# Fitting an antibody Fv to ribosomal protein uS15c

The target is uS15c, a protein of the small ribosomal subunit in plastids. The site is a largely helical surface that mixes hydrophobic and charged side chains and takes in nearby loop residues.

Target sequence: MIKNLSVRPSLIPREQRGSVESQVCYLTGRIKRLTEHLDLHGRDYSSQRGLWKIVGKRKRLLIYLFKKDRLRYKSLIGQLDMRGPR

Starting Fv: VH: QVQLQESGPGLVKPSETLSLTCTVSGGPSSFRFRYWGWIRQPPGKGLEWIGSIFFDALTKYNPSLKSRVTISVDTSKNQFSLKMNSMTAADTAVYYCARLRNGKSGSKSGKPDTTEAYWGQGTLVTVSS VL: QSALTQPPSVSGAPGQRVAISCTGSSANIEAEMVVHWYQQLPRTAPKLLIYGNSGRPSGVPDRFSGSQSGTSASLVITGLQPEDEADYFCQSKVKDSSHWVFGTGTKVTVL

Modelled complex:
Amino acid sequence: MIKNLSVRPSLIPREQRGSVESQVCYLTGRIKRLTEHLDLHGRDYSSQRGLWKIVGKRKRLLIYLFKKDRLRYKSLIGQLDMRGPR
Amino acid sequence: QVQLQESGPGLVKPSETLSLTCTVSGGPSSFRFRYWGWIRQPPGKGLEWIGSIFFDALTKYNPSLKSRVTISVDTSKNQFSLKMNSMTAADTAVYYCARLRNGKSGSKSGKPDTTEAYWGQGTLVTVSS
Amino acid sequence: QSALTQPPSVSGAPGQRVAISCTGSSANIEAEMVVHWYQQLPRTAPKLLIYGNSGRPSGVPDRFSGSQSGTSASLVITGLQPEDEADYFCQSKVKDSSHWVFGTGTKVTVL
């Protein structure tokens, strides 16, 4: 039985690929990597600007999802262990 | 020159929520893209890291406290805050806010100075009926 | 339960050399650990003493030095002065995370 290969390790179901949730998860991964990079390279101003842009993009997507579907918003925030305002 | 100042109540009743705010002087460039943290020290004991925040981007928490701690930031006021639910007598401590360093390099090549890494003066929080 | 262990106390006479170890377990601390050291004078807030294993902030005397090897670090005070009597804490991060951990603390006594 090779059925375990069909189980995705992602927290986001396959049918939500390309969704707001998928974009937020992708941006969250990038934010984590850039924050780790900036911890070691605090004077990398190009990466600072990049981080600022993607944090803003993620925030706008979360605001959109909050207005569009409160249940999906709450589920996403819980999956990502995020806290804070809308 | 950057200074940190804690503010909030010194006395909290058991089961209530502690709310502290740290104000960072020196303008927005002194606040952005920095690790800011909360640390506590029970009387006569060592330092315990509570959590930290990197700008308005990433928050990390001590796993032993994570379920009852929230750290947030207000970049327009150069402030970051701590909320800790369900306080008990074991939470009596001096609470510090601090600028945290995690990597080898700072914003300058060569030697940094003491103004790049510092702590607030601390505020004693007593949990008592 | 700290991942970083320090001796509880060390002592020396004025002018002597003292060393404070900061030992991490390989299970919890990366072999290329980055360690910061803080000095806490009596009834004051801690202040940064050494950053990035060996860097010295402006205003910190050169008699303070730091080093690191593997999952261990050391703070050395040469030419010990009465004003060096304080608590000293190392700080690093837990393996595979950005969770901070402080060492257990060392009280330096000047005899």

Every structure here is computed, and every statement about binding rests on a predicted assessment of the interface, not on measurement. Antibody residues carry the prefix HC (heavy chain) or LC (light chain) and are numbered sequentially along each chain; residues without a prefix belong to the target. Each mutant is built from, and compared with, the best design so far, called the template.

## CDR-H2 and its neighbours

The first mutant combines HC F55N with LC D96S. HC F55 rests against W52, while LC D96 has no stable contact. This mutant is predicted to bind more avidly than the starting Fv and becomes the template. The asparagine only grazes W52 and the serine touches nothing consistently, but the Fv shifts: HC Y35 reaches T35, HC Y61 meets D81, and HC T59 hydrogen bonds to the D81 backbone. The gain may come from this repositioning, though neither substitution can claim it alone.

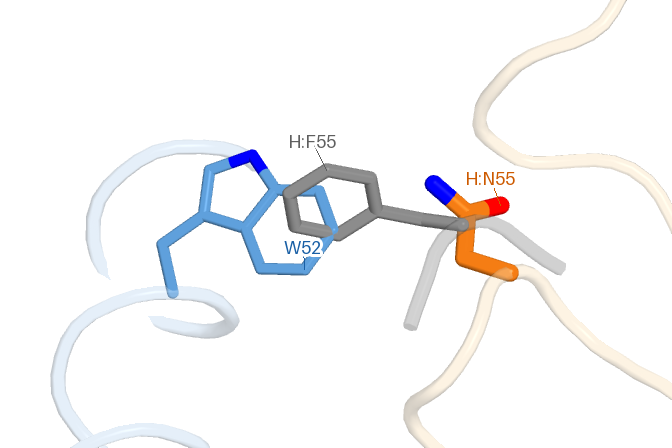
HC F55N beside W52, with the old side chain gray, the new one orange and target residues blue, as in all the close-ups. These views use one predicted model apiece and draw its polar contacts as dashes; only those that persist from model to model count as bonds in the text.

HC F54 lies against T35, D39 and L51, and HC T59 holds its new hydrogen bond. If we make HC F54W and HC T59N, predicted binding goes down sharply. No reliable complex emerges, so there are no new contacts to inspect. The larger indole may not fit the space occupied by the phenyl ring, or asparagine may fail to reach the D81 backbone.

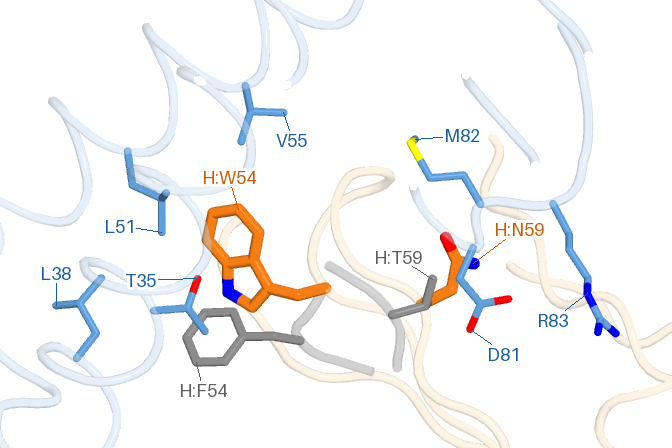
HC F54W and HC T59N with T35, L51, D81 and neighbouring target residues.

Next come HC Y35F, HC N102S and LC K93Y. HC Y35 contacts T35 and D39 and hydrogen bonds to T35, HC N102 forms a backbone hydrogen bond with D39, and LC K93 brushes E36. Given these substitutions, the model expects improved binding, and all three enter the template. HC F35 keeps the packing without the hydroxyl, HC S102 adds a side-chain hydrogen bond to D39, and LC Y93 both lies against E36 and hydrogen bonds to it. Well-placed hydroxyls are good partners for carboxylates, which plausibly explains the gain.

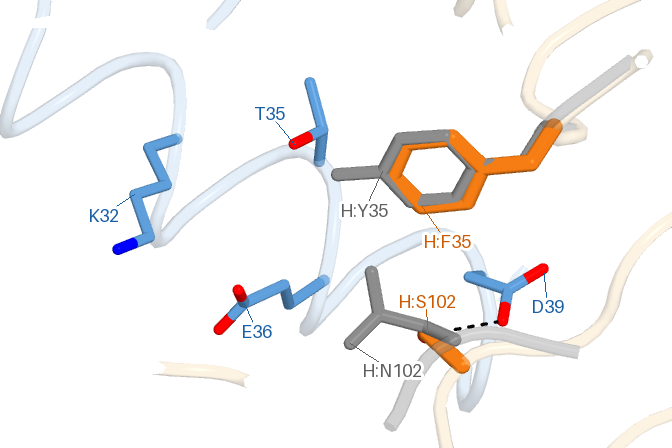
HC Y35F and HC N102S with K32, T35, E36 and D39.

HC F54Y and HC Y61G alter two rings, the first touching T35 and D39, the second D81 and R83. Here the prediction is that binding is far down. The Fv shifts, HC Y54 retains only T35, and the glycine makes no lasting contact. Framework residues HC K66 and HC V69 also lose their backbone hydrogen bonds to R83, suggesting that the HC Y61 ring helps hold this target loop in place.

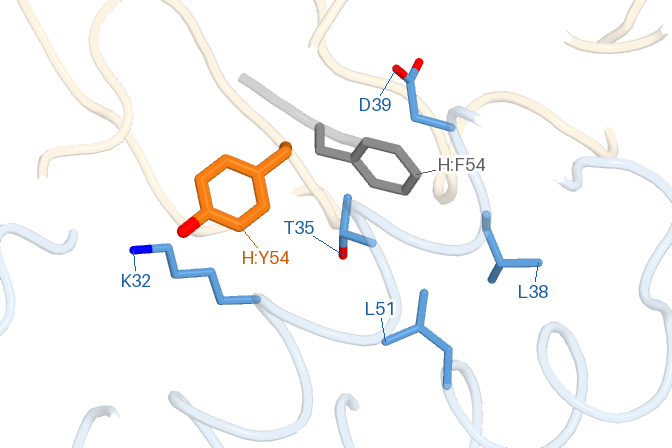
HC F54Y with K32, T35, L38, D39 and L51.

## CDR-L3 and the heavy-chain aromatics

HC S105I and LC S98T change peripheral serines, one skimming L40 and the other K32 and E36. The variant shows essentially unchanged predicted binding, so the template stands. Both new side chains remain marginal. HC L58 and HC S102 gain packing while LC Y93 loses its hold on E36, and these changes may roughly cancel.

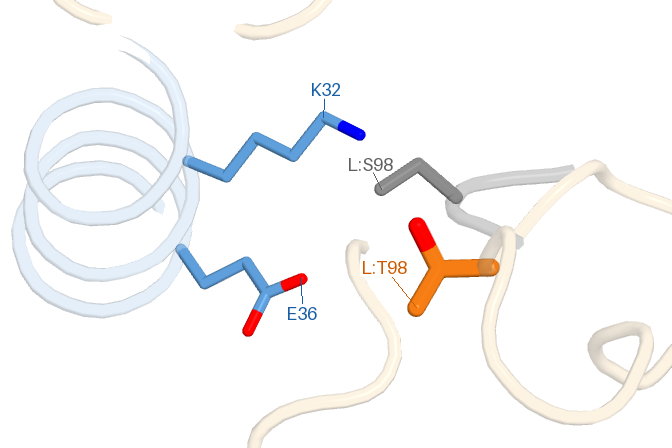
LC S98T near K32 and E36.

The following mutant carries HC F33Q, HC Y61D and HC S109D. HC F33 nestles among L38, Q48, L51 and W52, HC Y61 lies against D81 and R83, and HC S109 has no regular partner. This mutant is expected to bind far less avidly than the template. The model cannot place it with confidence. Glutamine is probably a poor replacement for a ring in a mostly hydrophobic patch, and aspartate at HC 61 could repel D81.

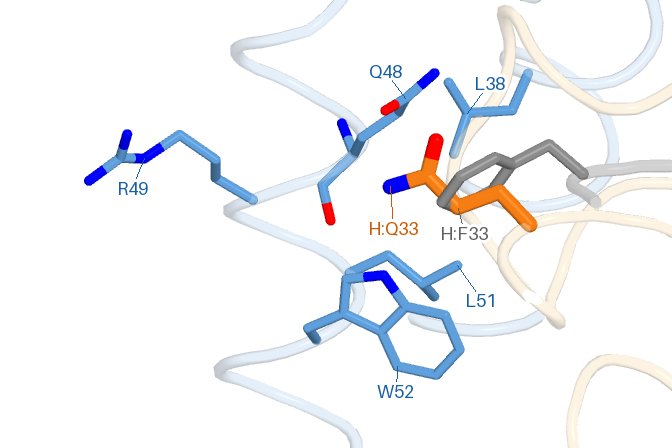
HC F33Q, laid onto the earlier design's pose, with L38, Q48, L51 and W52.

HC F54L is combined with LC S97D and LC S98G. The phenylalanine contacts T35 and D39, whereas both serines lightly touch K32, and LC S98 also E36. If we make these substitutions, modelled binding falls steeply. Again no dependable arrangement is found. Leucine is hydrophobic but lacks the flat face of phenylalanine, which may matter here, although the CDR-L3 changes could also be responsible.

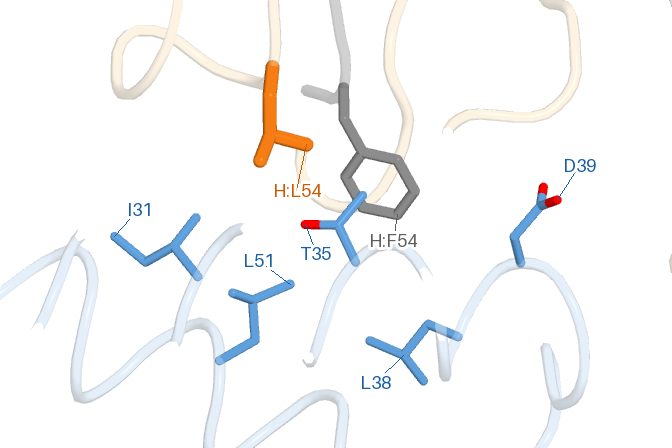
HC F54L with I31, T35, L38, D39 and L51.

Now consider HC D56E, HC K108S and LC K95R. HC D56 grazes V55, HC K108 makes no stable contact, and LC K95 lies against E36 with a backbone hydrogen bond to K32. Given this set, the model expects better binding, and the mutant becomes the template. LC R95 forms a salt bridge with E36, despite approaching the like-charged R33. Elsewhere HC K60 pairs with D81, while sitting near K32, and HC L58 reaches I31. Since HC E56 stays peripheral and HC S108 has no partner, the new salt bridges are the likeliest explanation.

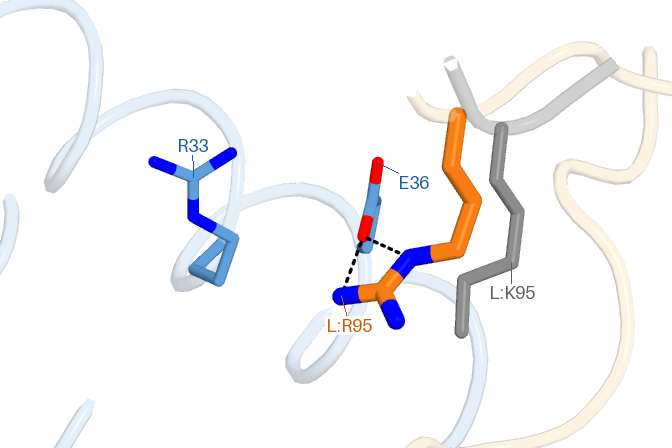
LC K95R with R33 and E36.

HC F33Y adds a hydroxyl to the ring contacting L38, Q48 and W52, and HC D113Y replaces a residue with no lasting target contact. The prediction for this pair is that binding is flat, and neither is retained. HC Y33 preserves the packing and adds a hydrogen bond to W52, while HC Y113 remains unengaged. Either ring seems to suit HC 33; the extra bond may only repay the cost of taking the hydroxyl out of water.

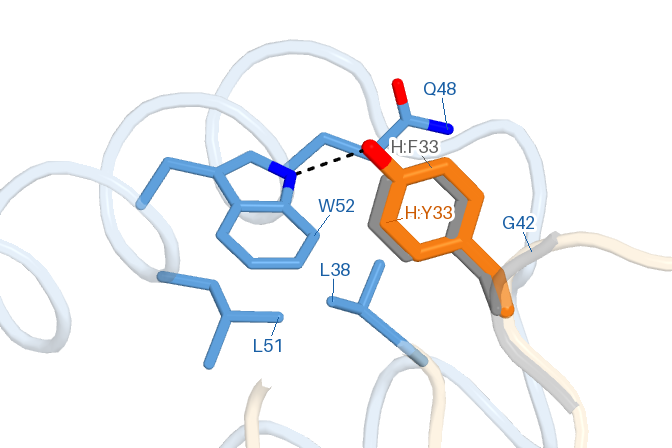
HC F33Y with L38, Q48, L51 and W52.

## Around D39 and D81

The next substitutions are HC F35A, HC S102L and HC P112L. HC F35 covers T35 and D39, HC S102 hydrogen bonds to D39 through both backbone and side chain, and HC P112 has no regular contact. The variant shows greatly reduced predicted binding. Alanine no longer reaches the target, and HC F54 loses D39 as well. HC L102 contacts T35, E36 and D39 but keeps only the backbone bond, while HC L112 skims L40. Added hydrophobic bulk apparently cannot compensate for the missing ring and hydroxyl.

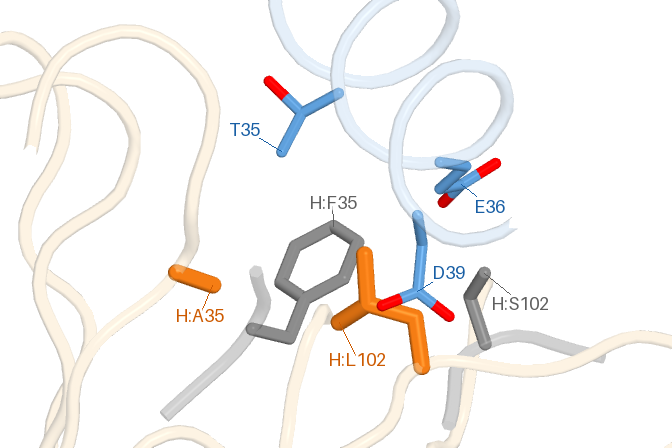
HC S102L and HC F35A with T35, E36 and D39.

HC T59A removes the hydroxyl bonded to the D81 backbone, and LC R95K returns the residue paired with E36 to lysine. This mutant is predicted to bind far less avidly than the template. The alanine loses contact, the lysine only brushes K32 and E36, and the salt bridge from HC K60 to D81 disappears. An earlier template had lysine at LC 95, so reversion may be only part of the cost; links to two separate acidic sites fail together.

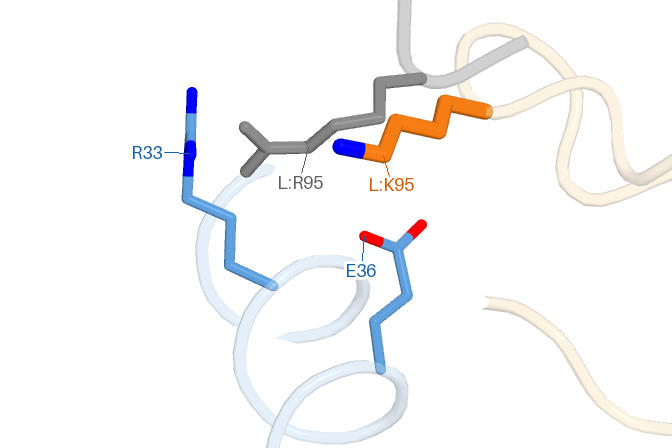
LC R95K with R33 and E36.

## The tip of CDR-H2

HC N55 rests against W52, HC A57 touches L51 and makes a backbone hydrogen bond with R58, and LC S96 grazes K32. If we make HC N55T, HC A57L and LC S96D, predicted binding drops greatly. HC T55 and LC D96 have no stable contacts. HC L57 reaches L51 and V55 but loses the bond to R58, and its neighbours HC L58 and HC T59 lose their contacts too. A larger residue at HC 57 may push the loop away from the target.

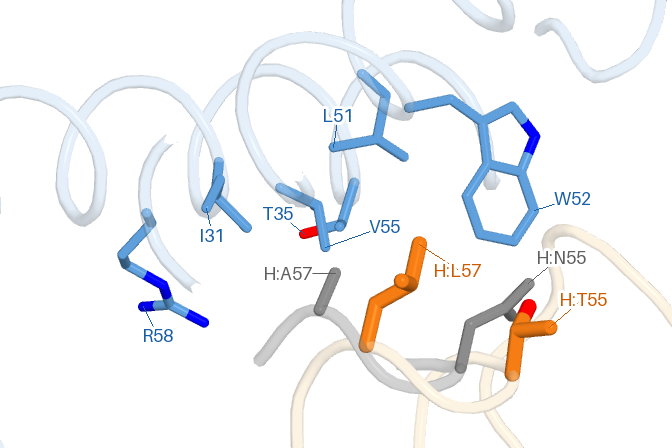
HC A57L and HC N55T with L51, W52, V55 and R58.

Another mutant changes the same partners of W52, L51, R58 and K32, using HC N55L, HC A57Q and LC S96E. Given these, the model expects much diminished binding. The Fv adopts a different orientation, with HC L55 against L51 and W52, HC Q57 against V55, and LC E96 unengaged. The R58 bond is again absent, consistent with a need for a small residue at HC 57, although neither mutant isolates that position.

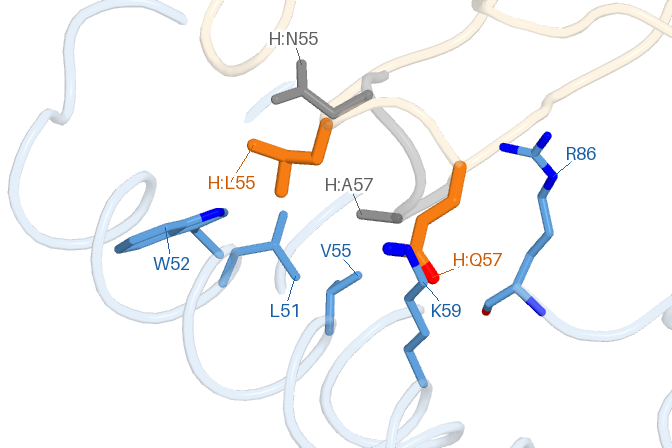
HC A57Q and HC N55L, with the old binder laid onto the new pose, near L51, W52 and V55.

## The charged contacts and CDR-H3

HC Y61V replaces the ring lying against D81 and R83, and LC R95P replaces the arginine paired with E36. Here the prediction is that binding is down. Valine merely skims D81 and proline E36, while HC T59 and HC K60 lose their bonds to D81. Both replacements are probably too short, and proline offers no charge to complement the glutamate.

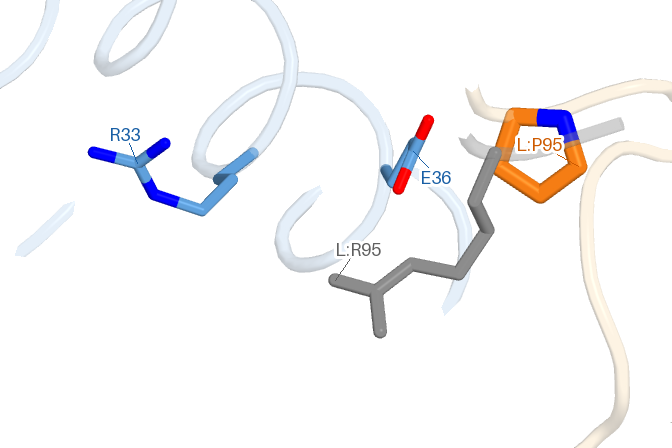
LC R95P with R33 and E36.

HC F54Y returns, now with HC R99K. The phenylalanine contacts T35, D39 and L51, and the arginine forms a salt bridge with D39 and a hydrogen bond to its backbone. The variant shows much weaker predicted binding. HC Y54 again retains only T35, suggesting that its hydroxyl is poorly accommodated. HC K99 hardly reaches D39: lysine keeps the charge but lacks the broad guanidinium group that can engage side chain and backbone together.

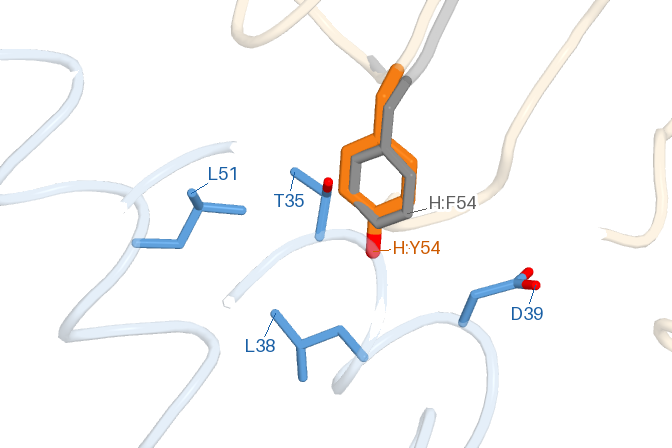
HC F54Y with T35, L38, D39 and L51.

HC E56W, HC R101N and HC D113L affect the margins, where HC E56 brushes W52 and V55, HC R101 brushes D39, and HC D113 has no stable partner. This mutant is expected to bind far less avidly than the template. All three new residues touch the target only lightly. HC K60 loses D81, HC L58 loses I31 and HC K66 loses its bond to the G78 backbone, but the direct contacts do not explain so large a decline.

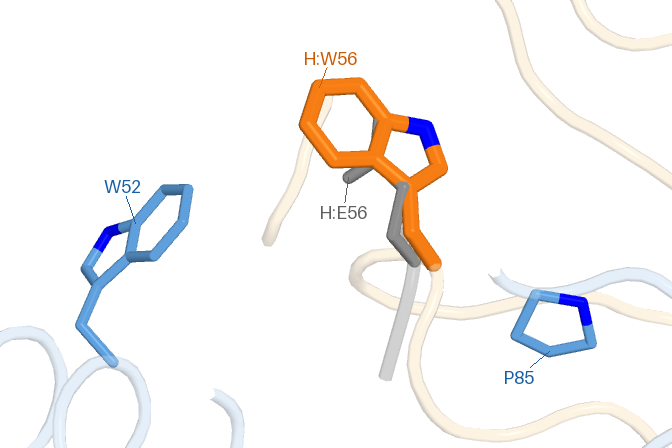
HC E56W near W52 and P85.

HC N55G, HC Y61R and HC S102Y replace residues that engage, respectively, W52, the D81 and R83 loop, and D39. If we make them together, modelled binding goes down. Glycine loses W52, and HC Y102 spreads over E36, D39 and L40 without the serine's hydrogen bonds. HC R61 gains a salt bridge to D81, but the bonds from HC T59 and HC K60 to that residue vanish. The new charge pair seems to displace existing interactions instead of adding to them.

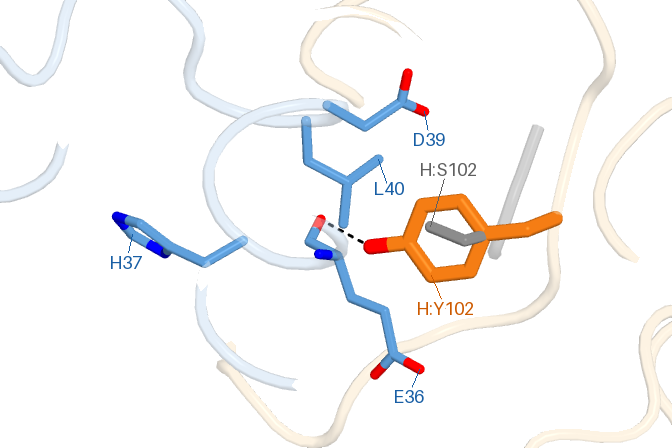
HC S102Y with E36, H37, D39 and L40.

## What the target wants

The best design is the template established by HC D56E, HC K108S and LC K95R. It also carries HC Y35F, HC F55N, HC N102S, LC K93Y and LC D96S. Its interface is modelled with confidence, and it is predicted to bind far better than the starting Fv.

Final Fv: VH: QVQLQESGPGLVKPSETLSLTCTVSGGPSSFRFRFWGWIRQPPGKGLEWIGSIFNEALTKYNPSLKSRVTISVDTSKNQFSLKMNSMTAADTAVYYCARLRSGKSGSSSGKPDTTEAYWGQGTLVTVSS VL: QSALTQPPSVSGAPGQRVAISCTGSSANIEAEMVVHWYQQLPRTAPKLLIYGNSGRPSGVPDRFSGSQSGTSASLVITGLQPEDEADYFCQSYVRSSSHWVFGTGTKVTVL

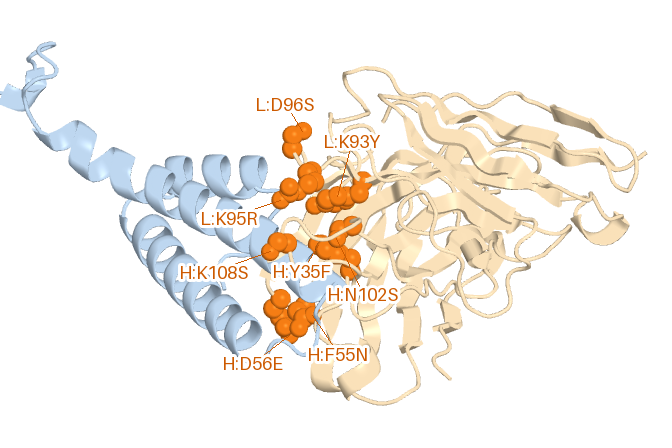
The final complex, with the target pale blue, the binder pale orange and side chains that differ from the start as orange spheres.

Because every mutant combines substitutions, these preferences are inferences. On the helical face, the predictions favor aromatic rings: phenylalanine or tyrosine at HC 33 against L38, Q48 and W52, and phenylalanine at HC 35 and HC 54 over T35 and D39. They also favor asparagine at HC 55 and a small residue at HC 57, whose backbone meets R58.

The acidic residues call for precisely placed donors and positive charges. The favored partners are HC R99 and HC S102 for D39, and LC Y93 and LC R95 for E36. The loop bearing D81 and R83 is held by HC T59, HC K60 and HC Y61, with support from the framework around HC K66.

The predictions argue against replacing HC F54 or HC Y61, stripping the ring from HC 33 or HC 35, adding bulk at HC 57 or HC 102, and exchanging the salt-bridging arginines for lysine.